Client: The target is an acetyltransferase from Bacillota, and I have a 63-residue minibinder for it.

Target sequence: MEDKLEYKITYGKENFTDARLIRQHVFVEEQGFENEFDEIDEYAYHLVIYQNDKAIATGRMYEKDQETMILGRIATIKECRKIGLGSKIVLRLENEAKQLGYITTQLSAQQRAQGFYEKLGYQTQGEVYYDEWCPHVTMEKLL

Starting binder: QPERYTEAEKDELRRQNARAGRRRVARMRAAGSSDAEIERFLRKLQALLREFLADGKDFEHSR

Computed backbone of the complex, before any changes:
């Protein structure tokens, strides 16, 4: 029973506080990234999942070109992991991108997330590259 | 079981982790961070490496 899961998608900074707090905790405090927040947040769509009015997961998407949305910043608070919230974020953003007319989603996955995205239908594009301490791969899915 | 990293992948991760550590320590010292703060950061970076390797390739976050 997943009652009380609420999905909210907003544009830019309209409802950014909860997404910012989750990303601060997960990517900055837990994962040690220094350069988490960027100007893309001003023109991205931000998804937050709430459970009992608590923000528990987030993700964002923004346009690369007329055919492709880029997904990123997919994070779940520690106590809510491994119950499928990451998949729920990705799949909801894919559906929203499809409804907006995009045919492809692309993302920069931490290399340790490659298998997770492969199970969601993504395929690796190109070689491993590093963002700070962390290896990444570009991955892509046709919607 | 998550897909495992090759030895070459592990070696590259260790090298990049060490480089990131040196860059961050240099910035922390320039900003006046104490030795204790720097030591805490370096332990954190080591823990991140261990978690990365233990997660395999089935980790569900993306940045």
């Amino acid at each position: 029973m997943e009652d009380k899961l609420e999905y909210k998608i907003t544009y830019g900074k309209e409802n950014f506080t909860d997404a910012r707090l989750i990303r601060q905790h997960v990517f900055v405090e837990e994962q040690g990234f220094e350069n988490e927040f960027d100007e893309i947040d001003e023109y991205a769509y931000h998804l937050v999942i709430y459970q009992n009015d608590k923000a528990i997961a987030t993700g964002r998407m923004y346009e690369k070109d007329q055919e492709t949305m880029i997904l990123g910043r997919i994070a779940t608070i520690k106590e809510c992991r491994k119950i499928g919230l990451g998949s729920k974020i990705v799949l909801r953003l894919e559906n929203e991108a499809k409804q907006l007319g995009y045919i492809t989603t692309q993302l920069s996955a931490q290399q340790r997330a490659q298998g997770f995205y492969e199970k969601l239908g993504y395929q690796t594009q190109g070689e491993v590259y590093y963002d700070e301490w962390c290896p990444h791969v570009t991955m892509e899915k046709l919607l | 079981q998550p897909e495992r990293y090759t030895e070459a992948e592990k070696d590259e991760l260790r090298r990049q982790n060490a480089r990131a550590g040196r860059r961050r320590v240099a910035r922390m010292r320039a900003a006046g961070s104490s030795d204790a703060e720097i030591e805490r950061f370096l332990r954190k970076l080591q823990a991140l490496l261990r978690e990365f390797l233990a997660d395999g390739k089935d980790f569900e976050h993306s940045r």

Where does the binder sit?

Consultant: Its two helices lie against the target around Q111, R112 and Y130 to P135, with E34 to one side. Its tail reaches target residues F27, R73 to T76 and F116. Every structure and binding effect here is a computed prediction, and none is an experimental result.

Client: The first variant swaps R to T at position 24 and L to H at position 48. Binder R24 forms a salt bridge with target E34, and L48 rests on target Q31 and W133. Is the pair predicted to be favourable or unfavourable for binding?

Consultant: Favourable, so it becomes the current lead. The pose shifts, with T24 grazing target Y130 and H48 lying against target R112, W133 and P135. A polar ring may suit that partly charged surface, but neither swap can take the credit alone.

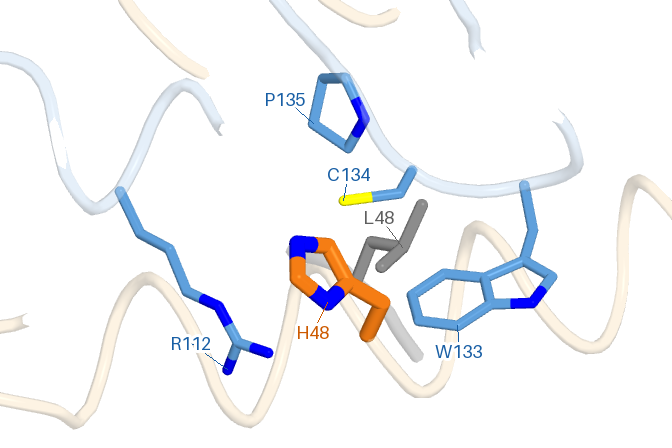
L to H at position 48 by target R112, W133 and P135, with the old side chain overlaid in gray, the new in orange and target residues in blue. Here and below, any dashes link polar atoms that lie close in one sampled model; the text goes by what most predictions agree on, which may be fewer bonds.

Client: Take R to E at position 40 with F to M at position 41. In the current lead, R40 pairs with target E34, and F41 contacts target Y130, E132 and W133. Do they favour predicted binding or disfavour it?

Consultant: They strongly disfavour it. E40 has no lasting partner, and M41 keeps only target W133. Lost charge pairing and reduced aromatic packing could both contribute.

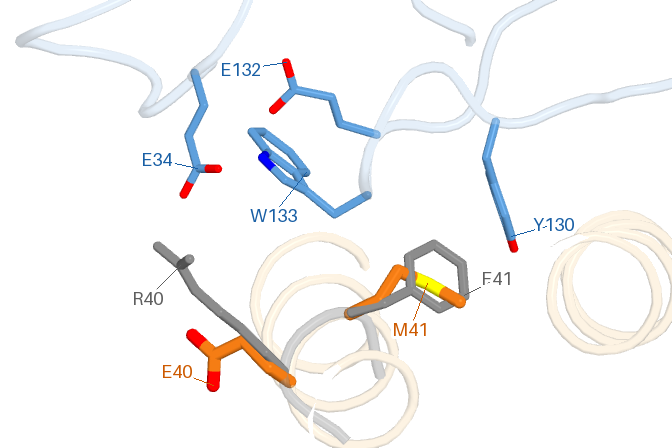
R to E at position 40 and F to M at position 41, with target E34, Y130, E132 and W133.

Client: Binder F52 lies against target Q111 and R112. Does F to Q at position 52 make the modelled binder less effective?

Consultant: Yes, far less, and no reliable pose emerges. Glutamine probably cannot replace the broad ring face that meets those side chains.

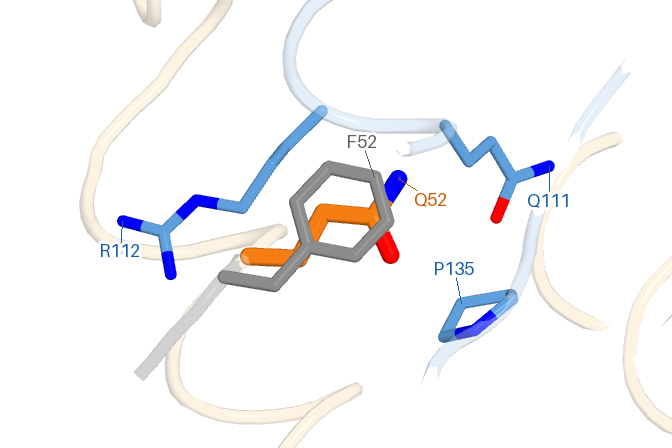
F to Q at position 52, with target Q111, R112 and P135.

Client: Consider F to Q at position 59 and H to T at position 61. F59 touches target Q110, R112 and A113. H61 nestles among target V26, F27, A75 and R81, hydrogen bonding to Q31 and the T76 backbone. Is the prediction favourable or unfavourable?

Consultant: Unfavourable. Q59 retains only target R112, and T61 only target F27 and A75. Both rings seem to fill space that their replacements leave open, though the effects are mixed together here.

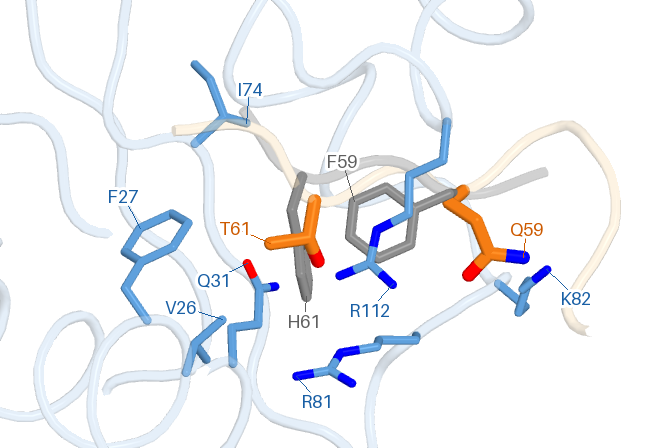
F to Q at position 59 and H to T at position 61, near target F27, Q31, R81 and R112.

Client: What about N to V at position 17 with S to Y at position 62? N17 hydrogen bonds to target Q111 and Y130. S62 bonds to the target backbone at R73, I74 and S108, and touches Y117. Is binding expected to gain or suffer?

Consultant: To suffer greatly, and the binder cannot be placed with confidence. Valine has no side-chain hydrogen bonds to offer, and tyrosine may crowd serine's slot. Either could be responsible.

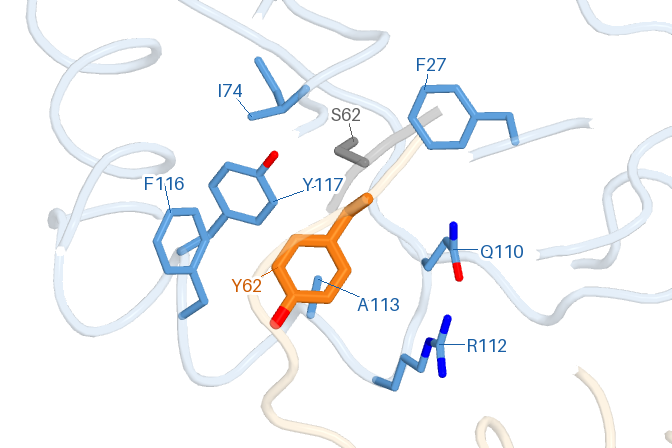
S to Y at position 62, among target F27, I74, F116 and Y117.

Client: Binder K44 pairs with target E34 and leans on W133, while binder F52 meets target Q111 and R112. Do K to R at position 44 and F to L at position 52 weaken predicted binding?

Consultant: Yes, they do. R44 turns to target Q31, G32 and the backbone of E29 and E30, while L52 keeps the same neighbours. The lost salt bridge or leucine's smaller surface might explain it.

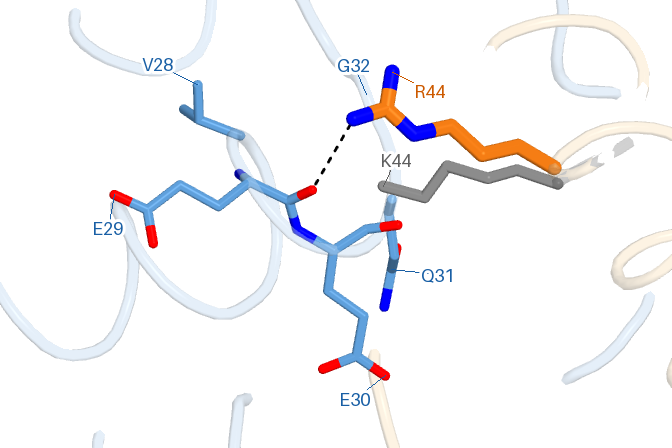
K to R at position 44, overlaid on the new pose beside target E29, E30, Q31 and G32.

Client: Is F to Q at position 59 favourable or unfavourable in the model on its own? It removes the ring from target Q110, R112 and A113.

Consultant: Unfavourable. Q59 touches only target R112, despite adding a backbone hydrogen bond to it. This swap is costly even with binder H61 intact, suggesting that the ring's wider packing matters.

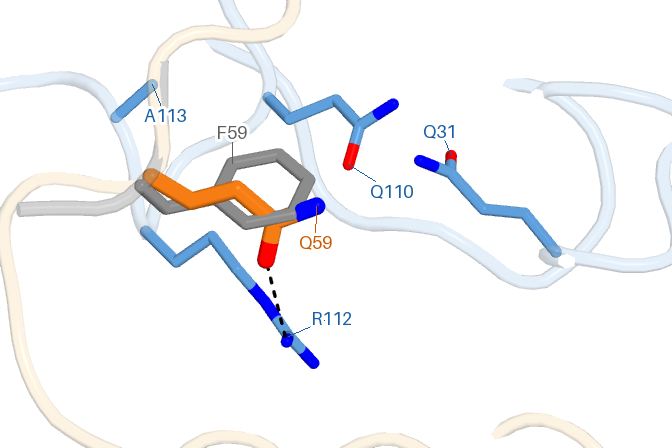
F to Q at position 59, with target Q31, Q110, R112 and A113.

Client: Does F to I at position 52, replacing the ring against target Q111 and R112, favour computed binding or disfavour it?

Consultant: It disfavours it heavily, leaving no trustworthy pose. Since glutamine also fares badly, shape and size probably count here, and hydrophobicity alone is not enough.

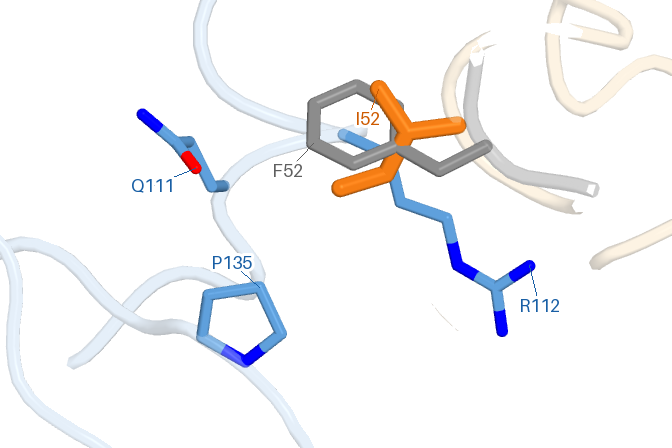
F to I at position 52, laid onto the earlier pose by target Q111, R112 and P135.

Client: Binder L13 rests on target Q111. Is L to I at position 13 expected to make the binder less effective?

Consultant: No, far more effective, and this variant becomes the current lead, keeping T24 and H48. I13 only brushes target Q111, while binder T24 settles against target Y130. These small contact changes do not explain so large a gain.

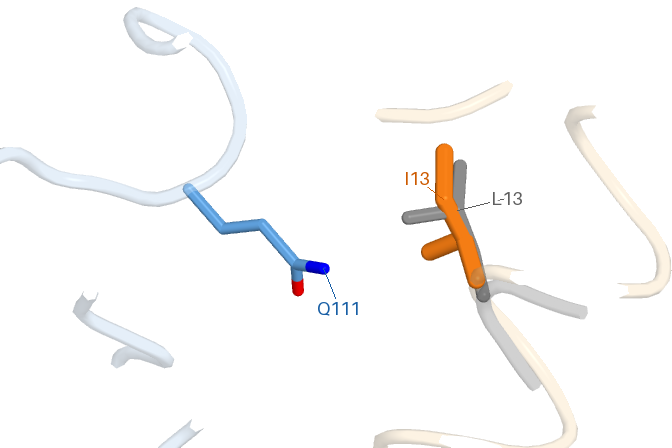
L to I at position 13, beside target Q111.

Client: Binder R63 forms salt bridges with target E36, D131 and E132, and lies against F27, F33 and R73 there. Is R to E at position 63 favourable or unfavourable for predicted binding?

Consultant: Unfavourable. E63 leaves that pocket and merely skims target K82. The acidic cluster probably repels another negative charge.

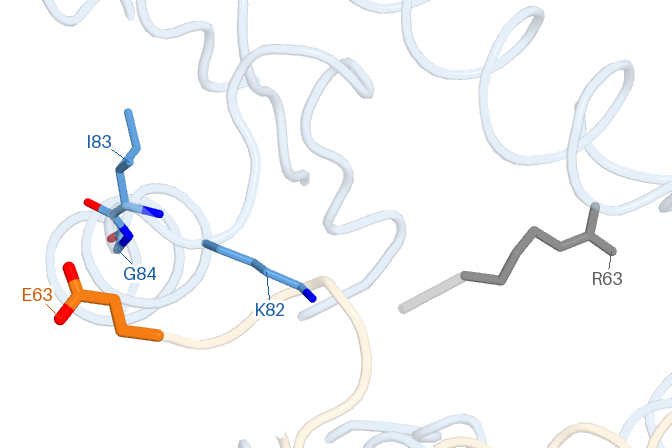
R to E at position 63, overlaid on the new pose near target K82, I83 and G84.

Client: Now take F to L at position 52 with R to K at position 63. F52 meets target Q111 and R112, and R63 occupies the acidic pocket. Does the model favour or disfavour them?

Consultant: It sharply disfavours them. L52 keeps its neighbours. K63 pairs with target D131 but loses the bridges to E36 and E132. Lysine may not span the acids as arginine does, although the leucine could share the blame.

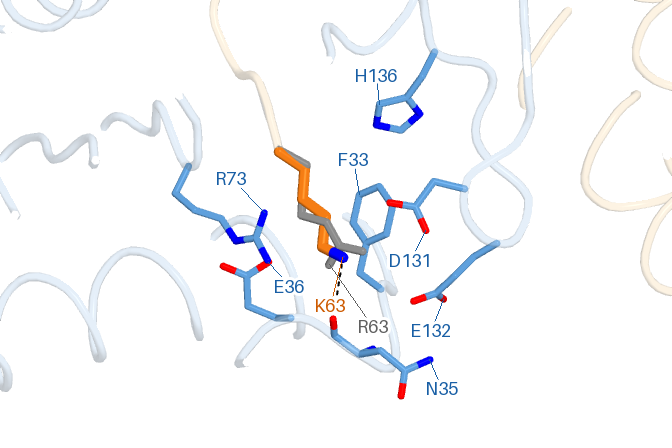
R to K at position 63, with target F33, E36, R73, D131 and E132.

Client: Binder K57 grazes target G115 and F116, and E60 touches target F116 and hydrogen bonds to the G86 backbone. Do K to Q at position 57 and E to L at position 60 reduce expected binding?

Consultant: Yes, they reduce it. Q57 stays peripheral, and L60 moves to target R81. Leucine's side chain cannot accept a hydrogen bond, which may loosen the tail, but neither swap is isolated.

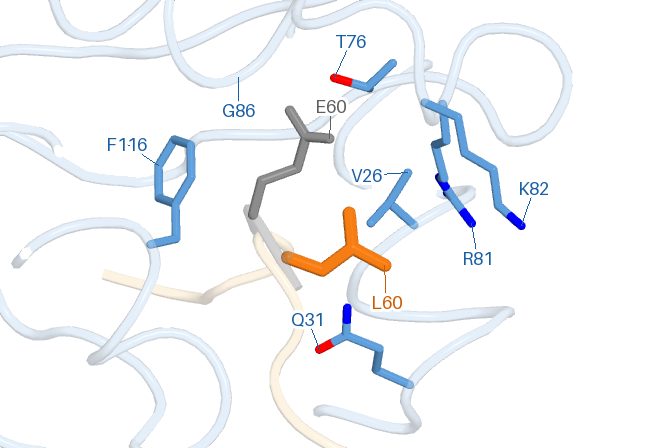
E to L at position 60, near target R81, K82, G86 and F116.

Client: Binder R23 makes a salt bridge with target E127. Is R to N at position 23 predicted to be favourable or unfavourable?

Consultant: Neither; it looks neutral, and the current lead keeps R23. N23 has no steady partner, while binder G21 gains a backbone hydrogen bond to target Y130. The bridge may be worth little, or the new bond may compensate.

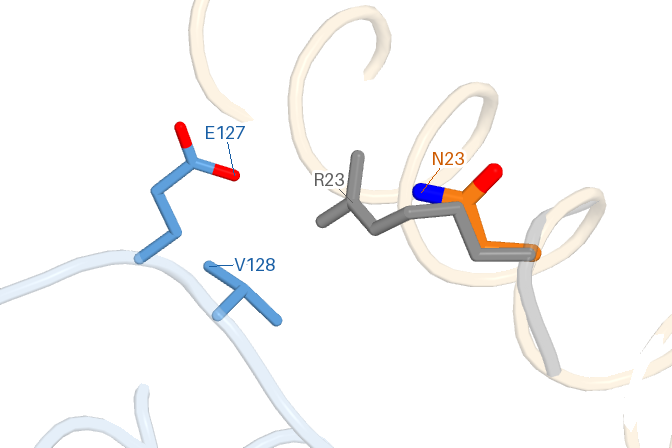
R to N at position 23, beside target E127 and V128.

Client: Do F to D at position 41 and H to E at position 61 help or hinder modelled binding? F41 sits on target Y130, E132 and W133, and H61 among target V26, F27, Q31, A75, T76 and R81.

Consultant: They hinder it severely. D41 loses steady contact, and E61 keeps only target V26 and R81. Its new salt bridge to R81 apparently cannot make up for the loss of both rings.

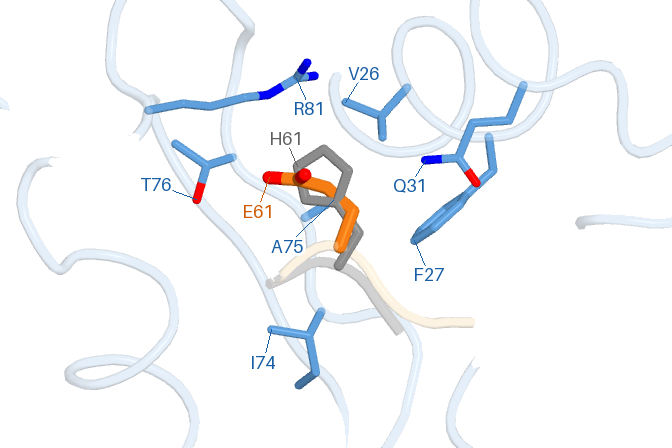
H to E at position 61, with target V26, F27, Q31 and R81.

Client: Binder H48 touches target R112, W133 and P135, and H61 fills that pocket by target F27. Do H to M at position 48 and H to D at position 61 leave the binder less effective in the prediction?

Consultant: Yes, much less, with no dependable pose to inspect. Aspartate may be too short for the pocket, and methionine lacks histidine's flat polar ring, but their shares are unknown.

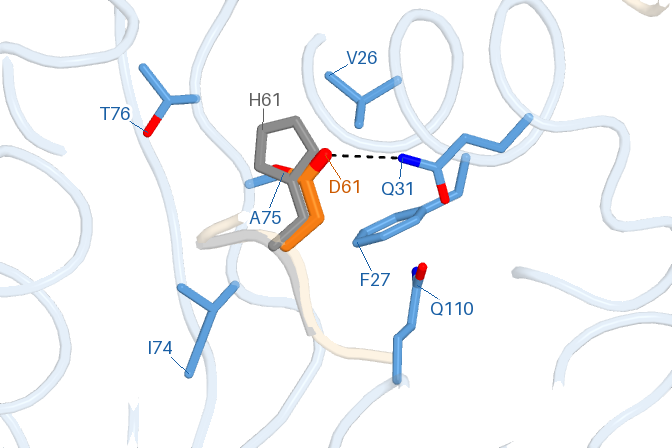
H to D at position 61, with target V26, F27, Q31 and T76.

Client: Is R to W at position 63 computed to be favourable or unfavourable? It replaces the arginine bridging target E36, D131 and E132.

Consultant: Unfavourable. W63 relocates to target I74, A113 and F116. Hydrophobic packing there seems a poor substitute for the charged network.

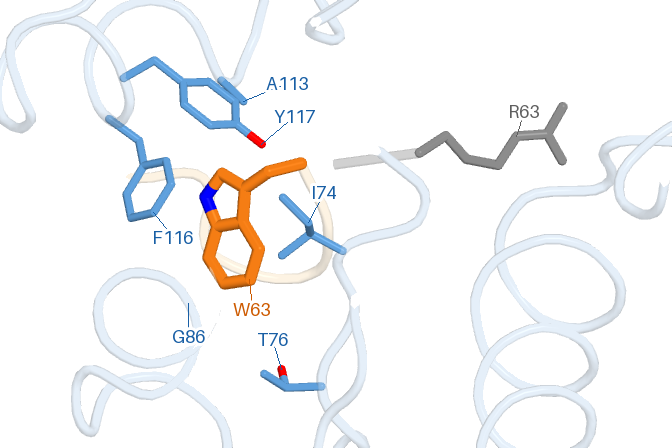
R to W at position 63, overlaid on the new pose by target I74, A113 and F116.

Client: Binder K44 pairs with target E34 and rests on target W133. Does K to E at position 44 favour or disfavour predicted binding?

Consultant: It strongly disfavours it. E44 still touches target W133, but the salt bridge is gone. Pairing with target E34 probably matters, which also fits the earlier arginine variant, where that bridge is lost despite the positive charge.

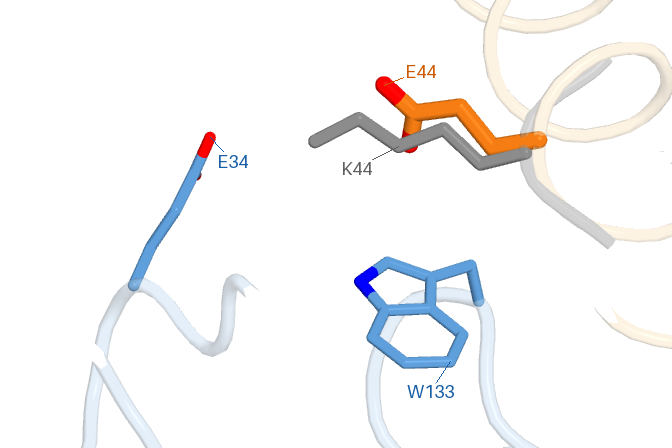
K to E at position 44, with target E34 and W133.

Client: Binder D58 pairs with target K82, and E60 meets target G86 and F116. Are D to E at position 58 and E to L at position 60 expected to weaken binding?

Consultant: Yes, they are. E58 finds no stable partner, and L60 only brushes target A113 and F116. The acid's length may matter at position 58, but L60 appears in another losing variant and could account for the drop.

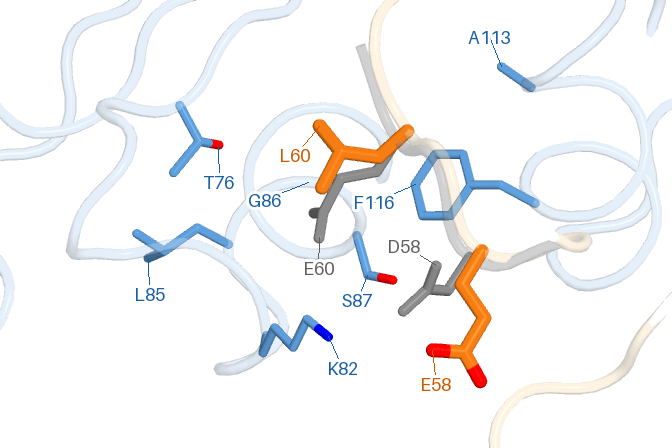
D to E at position 58 and E to L at position 60, near target K82, G86, A113 and F116.

Client: Consider N to M at position 17 with H to V at position 61. N17 hydrogen bonds to target Q111 and Y130, and H61 to target Q31 and T76 within its pocket. Is the predicted effect favourable or unfavourable?

Consultant: Very unfavourable, and the placement becomes uncertain. Both swaps remove polar groups, so lost hydrogen bonds are a plausible cause, at either position or both.

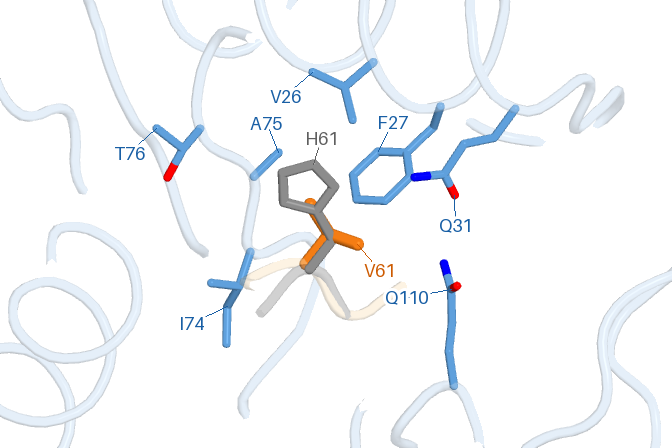
H to V at position 61, with target F27, Q31, A75 and T76.

Client: Which design ranks highest overall?

Consultant: The one with L to I at position 13, R to T at position 24 and L to H at position 48. It is predicted to bind far better than the start, with a confidently modelled interface.

Its sequence: QPERYTEAEKDEIRRQNARAGRRTVARMRAAGSSDAEIERFLRKLQAHLREFLADGKDFEHSR

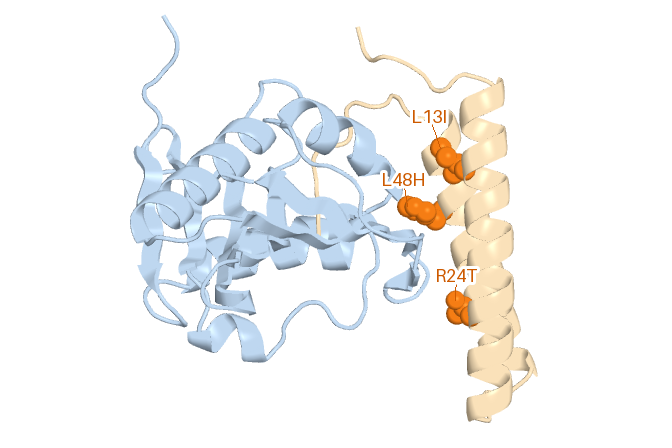
The whole final complex, with the target in pale blue, the binder in pale orange and side chains that differ from the start as orange spheres.

Client: So what does this target want from a binder?

Consultant: On the binder's helices, the predictions favour an aromatic ring at position 52 against target Q111 and R112, a lysine at 44 that reaches target E34, and isoleucine at 13, whose benefit is unexplained. Binder T24 and H48 are favoured as a pair. In the tail, they favour phenylalanine at 59 across target Q110, R112 and A113, and arginine at 63 among target E36, D131 and E132.

Paired swaps give less certain support for keeping the binder's hydrogen bonding N17, positive R40, aromatic F41, acidic D58 and E60, small S62, and H61, which both packs and hydrogen bonds. Position 23 appears tolerant of losing its charge.

The predictions argue against placing acids opposite the target's acidic patches, trading interface rings for smaller side chains, or replacing hydrogen bonding groups with purely hydrophobic ones.